An arginine on a helix, with a phenylalanine nearby and a strand running alongside, marks the binding site on our target, the UPF0102 protein HMPREF3121_04605 from Actinomycetes. The binder is a 121-residue nanobody.

Target sequence: MTRAGRKKQAERRRLGAAGETAAVGFLKGRGLTLIGTNVRVGRDELDAVFLDGDAVVVVEVKTRSTAMMGDGLAAVTGRKMRSLRRGVARWLRETGRDCDHVRFDVVDVRPAGGELTLEWFRGVA

Starting binder: QVQLVESGGGLVQPGGSLRLSCAASGFTFSNYEMTWVRQAPGKGPEWIATIKANGDTYYADSTKGRFTISRDNAKNTLYLQMTSLKPEDTALYYCARVTVNPNTYTATIYRGPGTQVTVSS

Predicted starting complex, target first:
Amino acid sequence: MTRAGRKKQAERRRLGAAGETAAVGFLKGRGLTLIGTNVRVGRDELDAVFLDGDAVVVVEVKTRSTAMMGDGLAAVTGRKMRSLRRGVARWLRETGRDCDHVRFDVVDVRPAGGELTLEWFRGVA
Amino acid sequence: QVQLVESGGGLVQPGGSLRLSCAASGFTFSNYEMTWVRQAPGKGPEWIATIKANGDTYYADSTKGRFTISRDNAKNTLYLQMTSLKPEDTALYYCARVTVNPNTYTATIYRGPGTQVTVSS
């Protein structure tokens, strides 16, 4: 791995960690109750799990560099969505929670001129 | 221009107390949600506490009961009162302004340069 490659990988890790922290703080400030972060359930991982009223909300946090411009939408791949659905189902069984509603949200995080900009997409699935 | 300047960091013994301040300028401080975030050496950043414009507060579990966020809108200053400090609280502490647009479900987070807290014998 080149020197430039190591710097870019380290920067992406720093951005990812900053993005998750920002998303958690933001969502708690919106009245959601944090249950856990980086929850591993079998082979699946849930970035964050919250309660929003009586709904269990699985939150995927997507962090992007401003140099990486894709479609920009908070799309979650079919494979990823299957993983999230399988993971939360197992999590509910293991924790014994009675839940009528599961919701999947995305928080998109972008660095912008020394700031972080978040966009919260509720109910992407 | 928006500016956040943290102060009050330093060296403190385990079990001690410290109050951090964050002086805000360049915006109407009383209208904004504010947060504290810390980053220990070799670790990712950790959200600590949030205070909303209306005064409501939220805390991370790791520091709940030991840390208190508060604000003085007349002085444009955010505070973090820390008690029962432990070596694992050693970190660079940042205050941040959160600009929320509830109509678009977006937010922008502007962070200060931070103040160092070192908890050691």

All structures and outcomes here are computed predictions, not measurements. Numbering is sequential along each chain rather than following an antibody scheme.

The binder's framework and first two loops, CDR1 and CDR2, meet the target helix, while its third loop, CDR3, pairs backbone to backbone with the strand. Each step mutates the parent sequence, meaning the best binder so far, and only improvements are carried forward.

## Step 1: Position 33

Problem: Binder Glu33 forms a salt bridge with target Arg30. Is Glu33Ser predicted to be affinity-enhancing, affinity-reducing or affinity-neutral?

Solution: Strongly affinity-reducing in the prediction, with no reliable bound pose. Serine is short and uncharged, so losing the salt bridge is the likely cause.

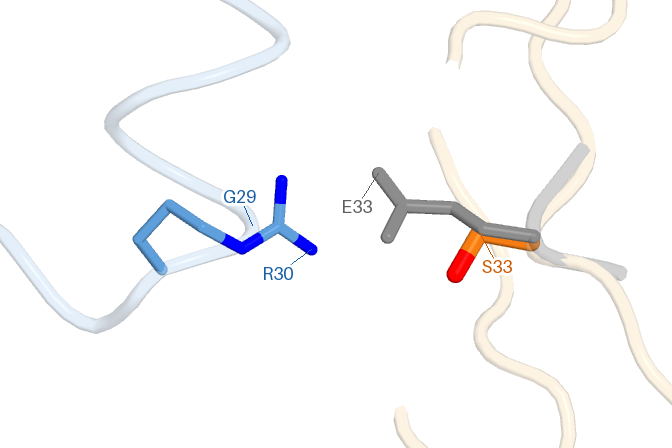
Glu33Ser is laid onto the parent's pose near target Gly29 and Arg30, with the old side chain gray, the new one orange and target residues blue. In every panel, a dashed line is a polar contact in that particular model; the text counts only contacts that most of the models share.

## Step 2: Positions 97 and 100

Problem: Binder Arg97 grazes target Glu115, and Val100 rests against target Phe26 and Arg30. In your opinion, does Arg97Asp/Val100Trp push predicted affinity up or down?

Solution: Far down, and the binder's placement becomes uncertain. Aspartate may repel Glu115 and tryptophan may crowd the helix, but their effects cannot be separated.

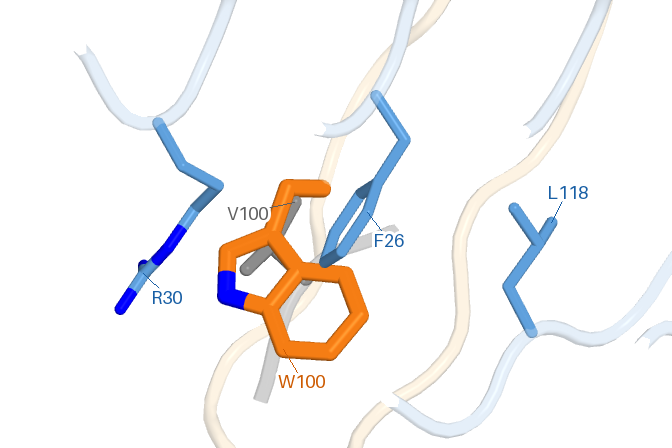
Val100Trp is shown with target Phe26, Arg30 and Leu118.

## Step 3: Position 101

Problem: Asn101, in CDR3, makes no lasting contact with the target. Does Asn101Ser reduce predicted binding?

Solution: No, it increases it, and Ser101 joins the parent sequence. Serine has no consistent target partner either, so the contacts do not explain the gain.

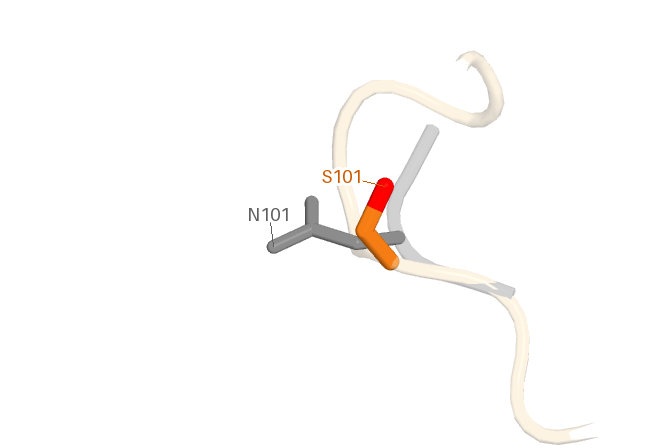
Asn101Ser is shown with no target residue close enough to draw.

## Step 4: Position 108

Problem: Binder Thr108 lies against target Glu115. After Thr108Leu, is the nanobody expected to bind more or less avidly?

Solution: Much less avidly, it seems, and no convincing complex emerges. Threonine branches at its beta carbon, which favors an extended backbone, so leucine may support the strand pairing less well. It also lacks threonine's hydroxyl.

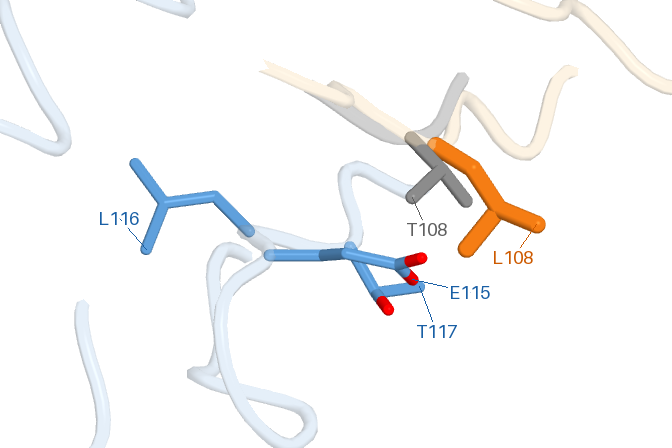
Thr108Leu is shown with target Glu115, Leu116 and Thr117.

## Step 5: Position 104

Problem: Binder Thr104 only brushes target Phe26, Arg30 and Trp120. Does Thr104Gly compromise modelled binding relative to the parent sequence?

Solution: No, it is an improvement, and Gly104 is kept. The same faint contacts remain, so the benefit may come from glycine letting the loop turn more easily.

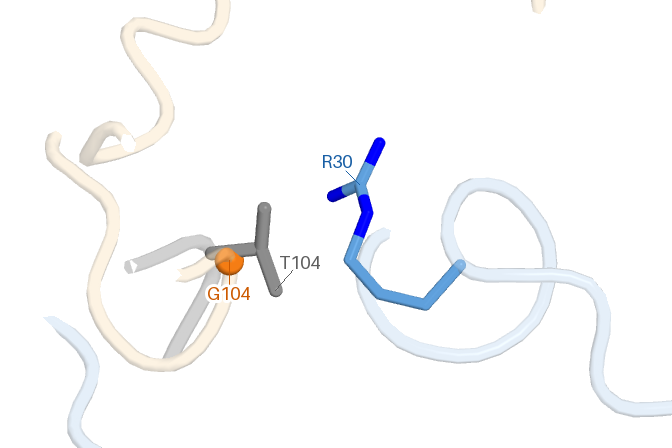
Thr104Gly is shown beside target Arg30.

## Step 6: Positions 97 and 104

Problem: Binder Arg97 lightly touches target Glu115, while Gly104 skims target Phe26, Arg30 and Trp120. Is Arg97Thr/Gly104Ala predicted to bind more tightly or more loosely than the parent sequence?

Solution: Far more loosely, with no dependable pose. Both variants that remove Arg97 fare badly, suggesting that its charge matters, but neither changes it alone. Alanine could also strain a turn that suits glycine.

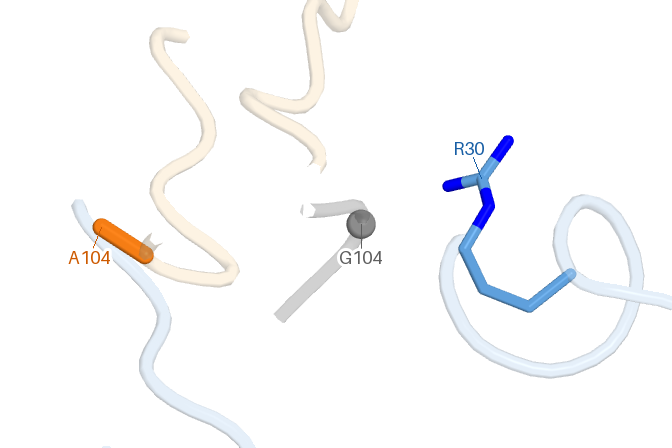
Gly104Ala is laid onto the parent's pose beside target Arg30.

## Step 7: Position 107

Problem: Binder Ala107 nestles against target Phe26 and shares a backbone hydrogen bond with target Leu118. Would you categorise Ala107Arg as enhancing, reducing or preserving predicted affinity?

Solution: Reducing it sharply, and the binder finds no clear placement. There is probably too little room for arginine where the two backbones pair.

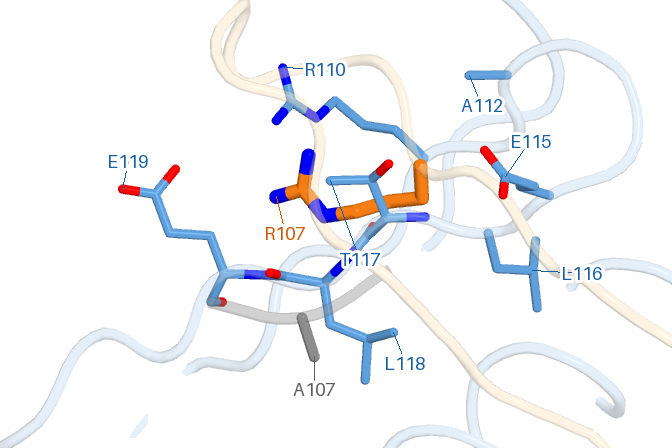
Ala107Arg is laid onto the parent's pose among target residues including Glu115, Leu116, Leu118 and Glu119.

## Step 8: Position 105

Problem: Binder Tyr105 leans on target Trp120 and Arg122, pairing with the backbone of the first and hydrogen bonding to the second. Do you think Tyr105Arg moves computed affinity up or down?

Solution: Neither direction, it seems, so the parent sequence keeps tyrosine. Arginine retains the backbone bond and lies against Arg122 despite their like charges. That bond, which needs no particular side chain, may explain the tolerance.

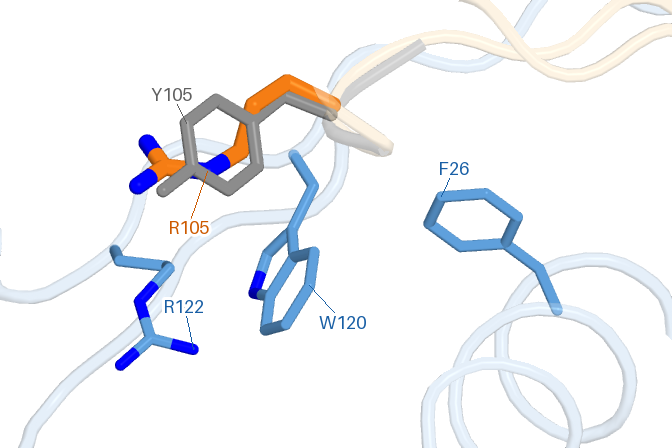
Tyr105Arg is shown with target Phe26, Trp120 and Arg122.

## Step 9: Positions 108 and 110

Problem: Binder Thr108 and Tyr110 both press against target Glu115. Does Thr108Gln/Tyr110Gly reduce predicted binding?

Solution: Yes, greatly. Gln108 hydrogen bonds to Glu115 and meets target Thr117, but Gly110 hardly reaches the target. The pose shifts: binder Asn103 gains a backbone bond with target Arg122 and binder Tyr105 meets target Arg30, while framework Pro45 loses target Ala17, Ala18 and Thr21. Removing the aromatic ring, the beta branch or both may be responsible.

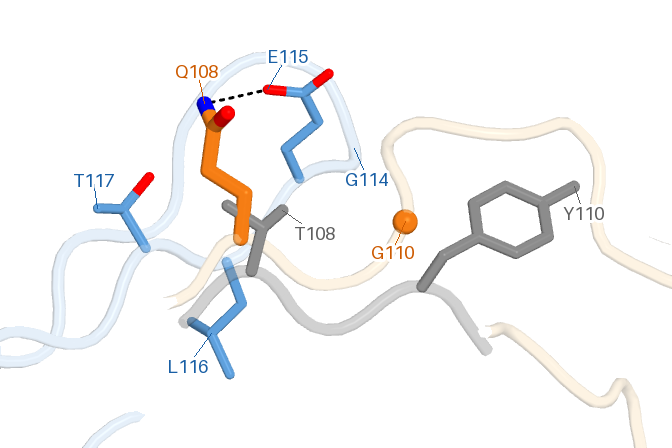
Thr108Gln/Tyr110Gly is shown with target Gly114, Glu115, Leu116 and Thr117.

## Step 10: Position 106

Problem: Binder Thr106 sits against target Glu119. After Thr106Ile, does the modelled nanobody bind more or less avidly?

Solution: Less avidly, it seems. Isoleucine still meets Glu119, but neighboring binder Tyr105 loses its hydrogen bond to target Arg122. A hydroxyl probably suits this acidic spot better than pure hydrocarbon does.

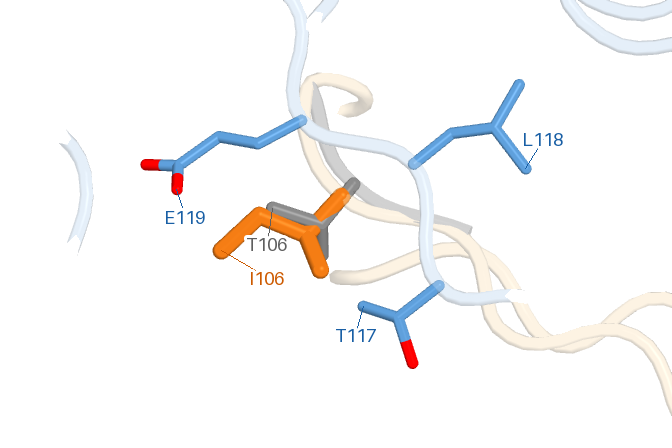
Thr106Ile is shown with target Thr117, Leu118 and Glu119.

## Step 11: Position 100

Problem: Binder Val100 fits against target Phe26 and Arg30. Does Val100Pro compromise predicted binding?

Solution: Yes, severely, leaving no trustworthy pose. Proline is close to valine in size, but its ring changes the shape and restricts the backbone, which may spoil the fit.

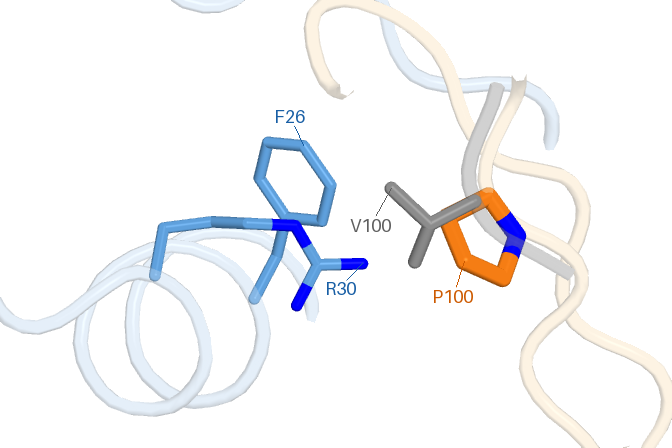
Val100Pro is shown with target Phe26 and Arg30.

## Step 12: Position 58

Problem: In the parent sequence, Tyr58 of CDR2 makes only glancing contact with target Lys28 and Gly29. Is the Tyr58Pro variant predicted to be a tighter or a looser binder?

Solution: Neither; expected affinity roughly matches, and tyrosine stays. Proline grazes the same residues, suggesting that the aromatic ring contributes little here.

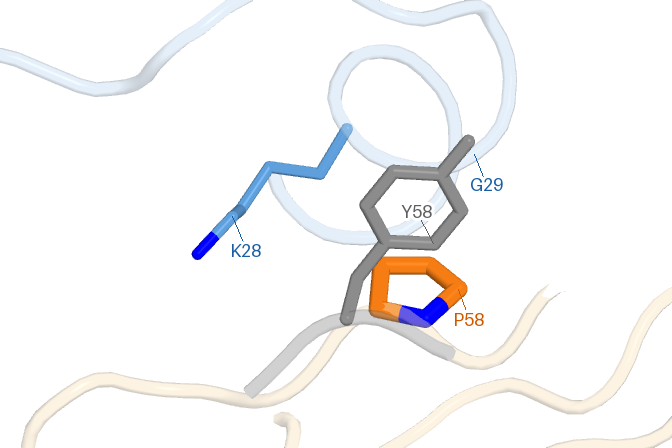
Tyr58Pro is shown with target Lys28 and Gly29.

## Step 13: Position 52

Problem: Binder Lys52 hydrogen bonds to the backbone of target Gly29, close to the like charge of target Arg30. Is Lys52Thr predicted to be affinity-enhancing, affinity-reducing or affinity-neutral?

Solution: Affinity-reducing, by a large computed margin. Threonine scarcely reaches Gly29, and the lost hydrogen bond apparently outweighs any relief from repulsion.

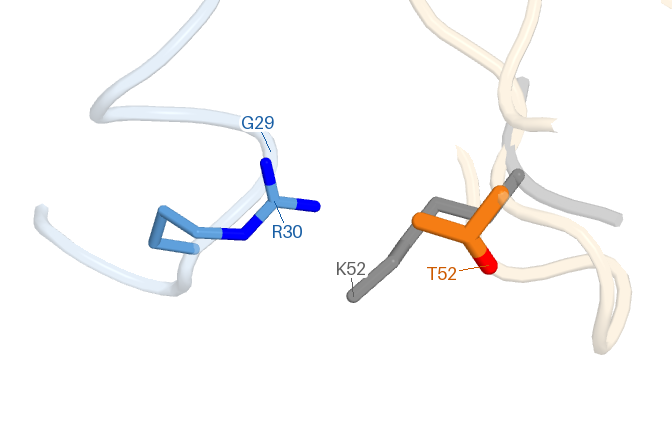
Lys52Thr is shown with target Gly29 and Arg30.

## Step 14: Position 100

Problem: Val100Tyr puts an aromatic ring where the binder's valine meets target Phe26 and Arg30. Would you say predicted affinity goes up or down?

Solution: Far down, with no well-defined complex. Taken with proline and, less directly, tryptophan, this suggests that the spot needs valine's compact, branched shape.

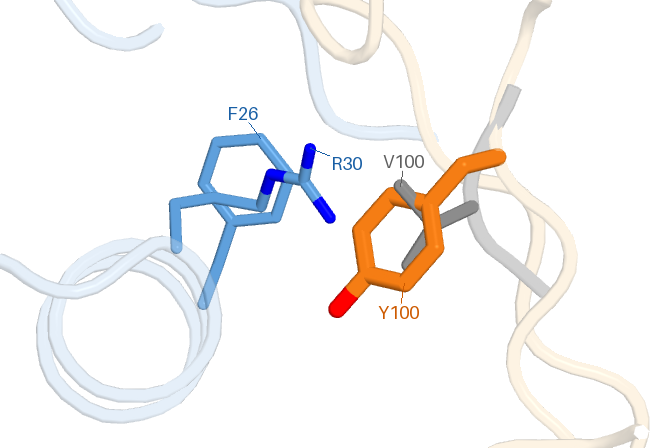
Val100Tyr is shown with target Phe26 and Arg30.

## Step 15: Positions 99 and 105

Problem: Binder Thr99 has no regular target contact, while Tyr105 lies against and hydrogen bonds with target Trp120 and Arg122. Does Thr99Ala/Tyr105Arg reduce predicted binding?

Solution: No, it increases it, and both mutations are kept. Arg105 holds the backbone bond to Trp120 and touches both residues, and binder Lys52 now also rests on target Gly29. Since Tyr105Arg alone is about neutral, Thr99Ala probably supplies the gain, by itself or together with arginine. Ala99 has no stable target contact, so it may act through loop shape.

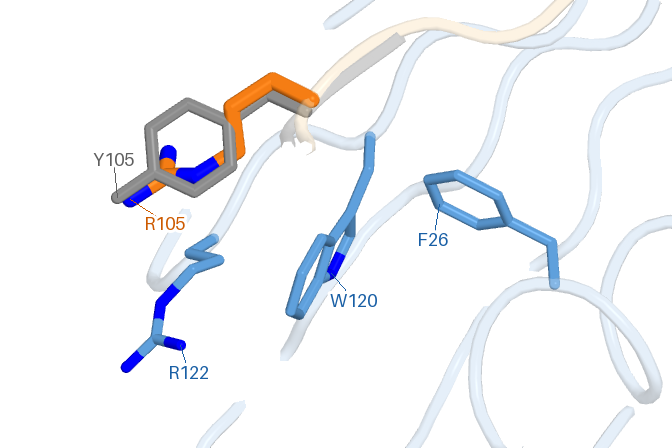
Tyr105Arg is shown with target Phe26, Trp120 and Arg122.

## What this target wants

The best design carries Thr99Ala/Asn101Ser/Thr104Gly/Tyr105Arg and is predicted to bind far better than the start, with a confidently modelled interface.

Final binder: QVQLVESGGGLVQPGGSLRLSCAASGFTFSNYEMTWVRQAPGKGPEWIATIKANGDTYYADSTKGRFTISRDNAKNTLYLQMTSLKPEDTALYYCARVAVSPNGRTATIYRGPGTQVTVSS

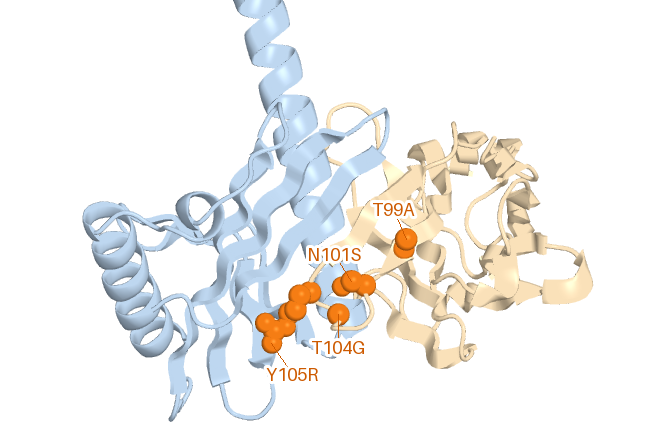
The whole final complex shows the target pale blue and the binder pale orange, with side chains that differ from the start as orange spheres.

Along the target helix, the predictions favor an acid at binder position 33 to pair with target Arg30, a long hydrogen bond donor at 52 to reach target Gly29, and compact valine at 100 against target Phe26 and Arg30. Binder Pro45, Trp47 and Tyr59 also meet the helix, though no step tests them.

Along the target strand, they favor backbone pairing through binder positions 105, 107 and 109, with tyrosine or arginine at 105, small alanine at 107, and threonines at 106 and 108. Binder Arg97, which ends in a salt bridge with target Glu115, and Tyr110 look worth keeping, although the evidence comes from paired mutations.

Where CDR3 makes little contact, at 99, 101 and 104, smaller residues are preferred. The predictions argue against bulk at 100 or 107, proline at 100, hydrophobic replacements for the two threonines, and short neutral side chains at 33 or 52.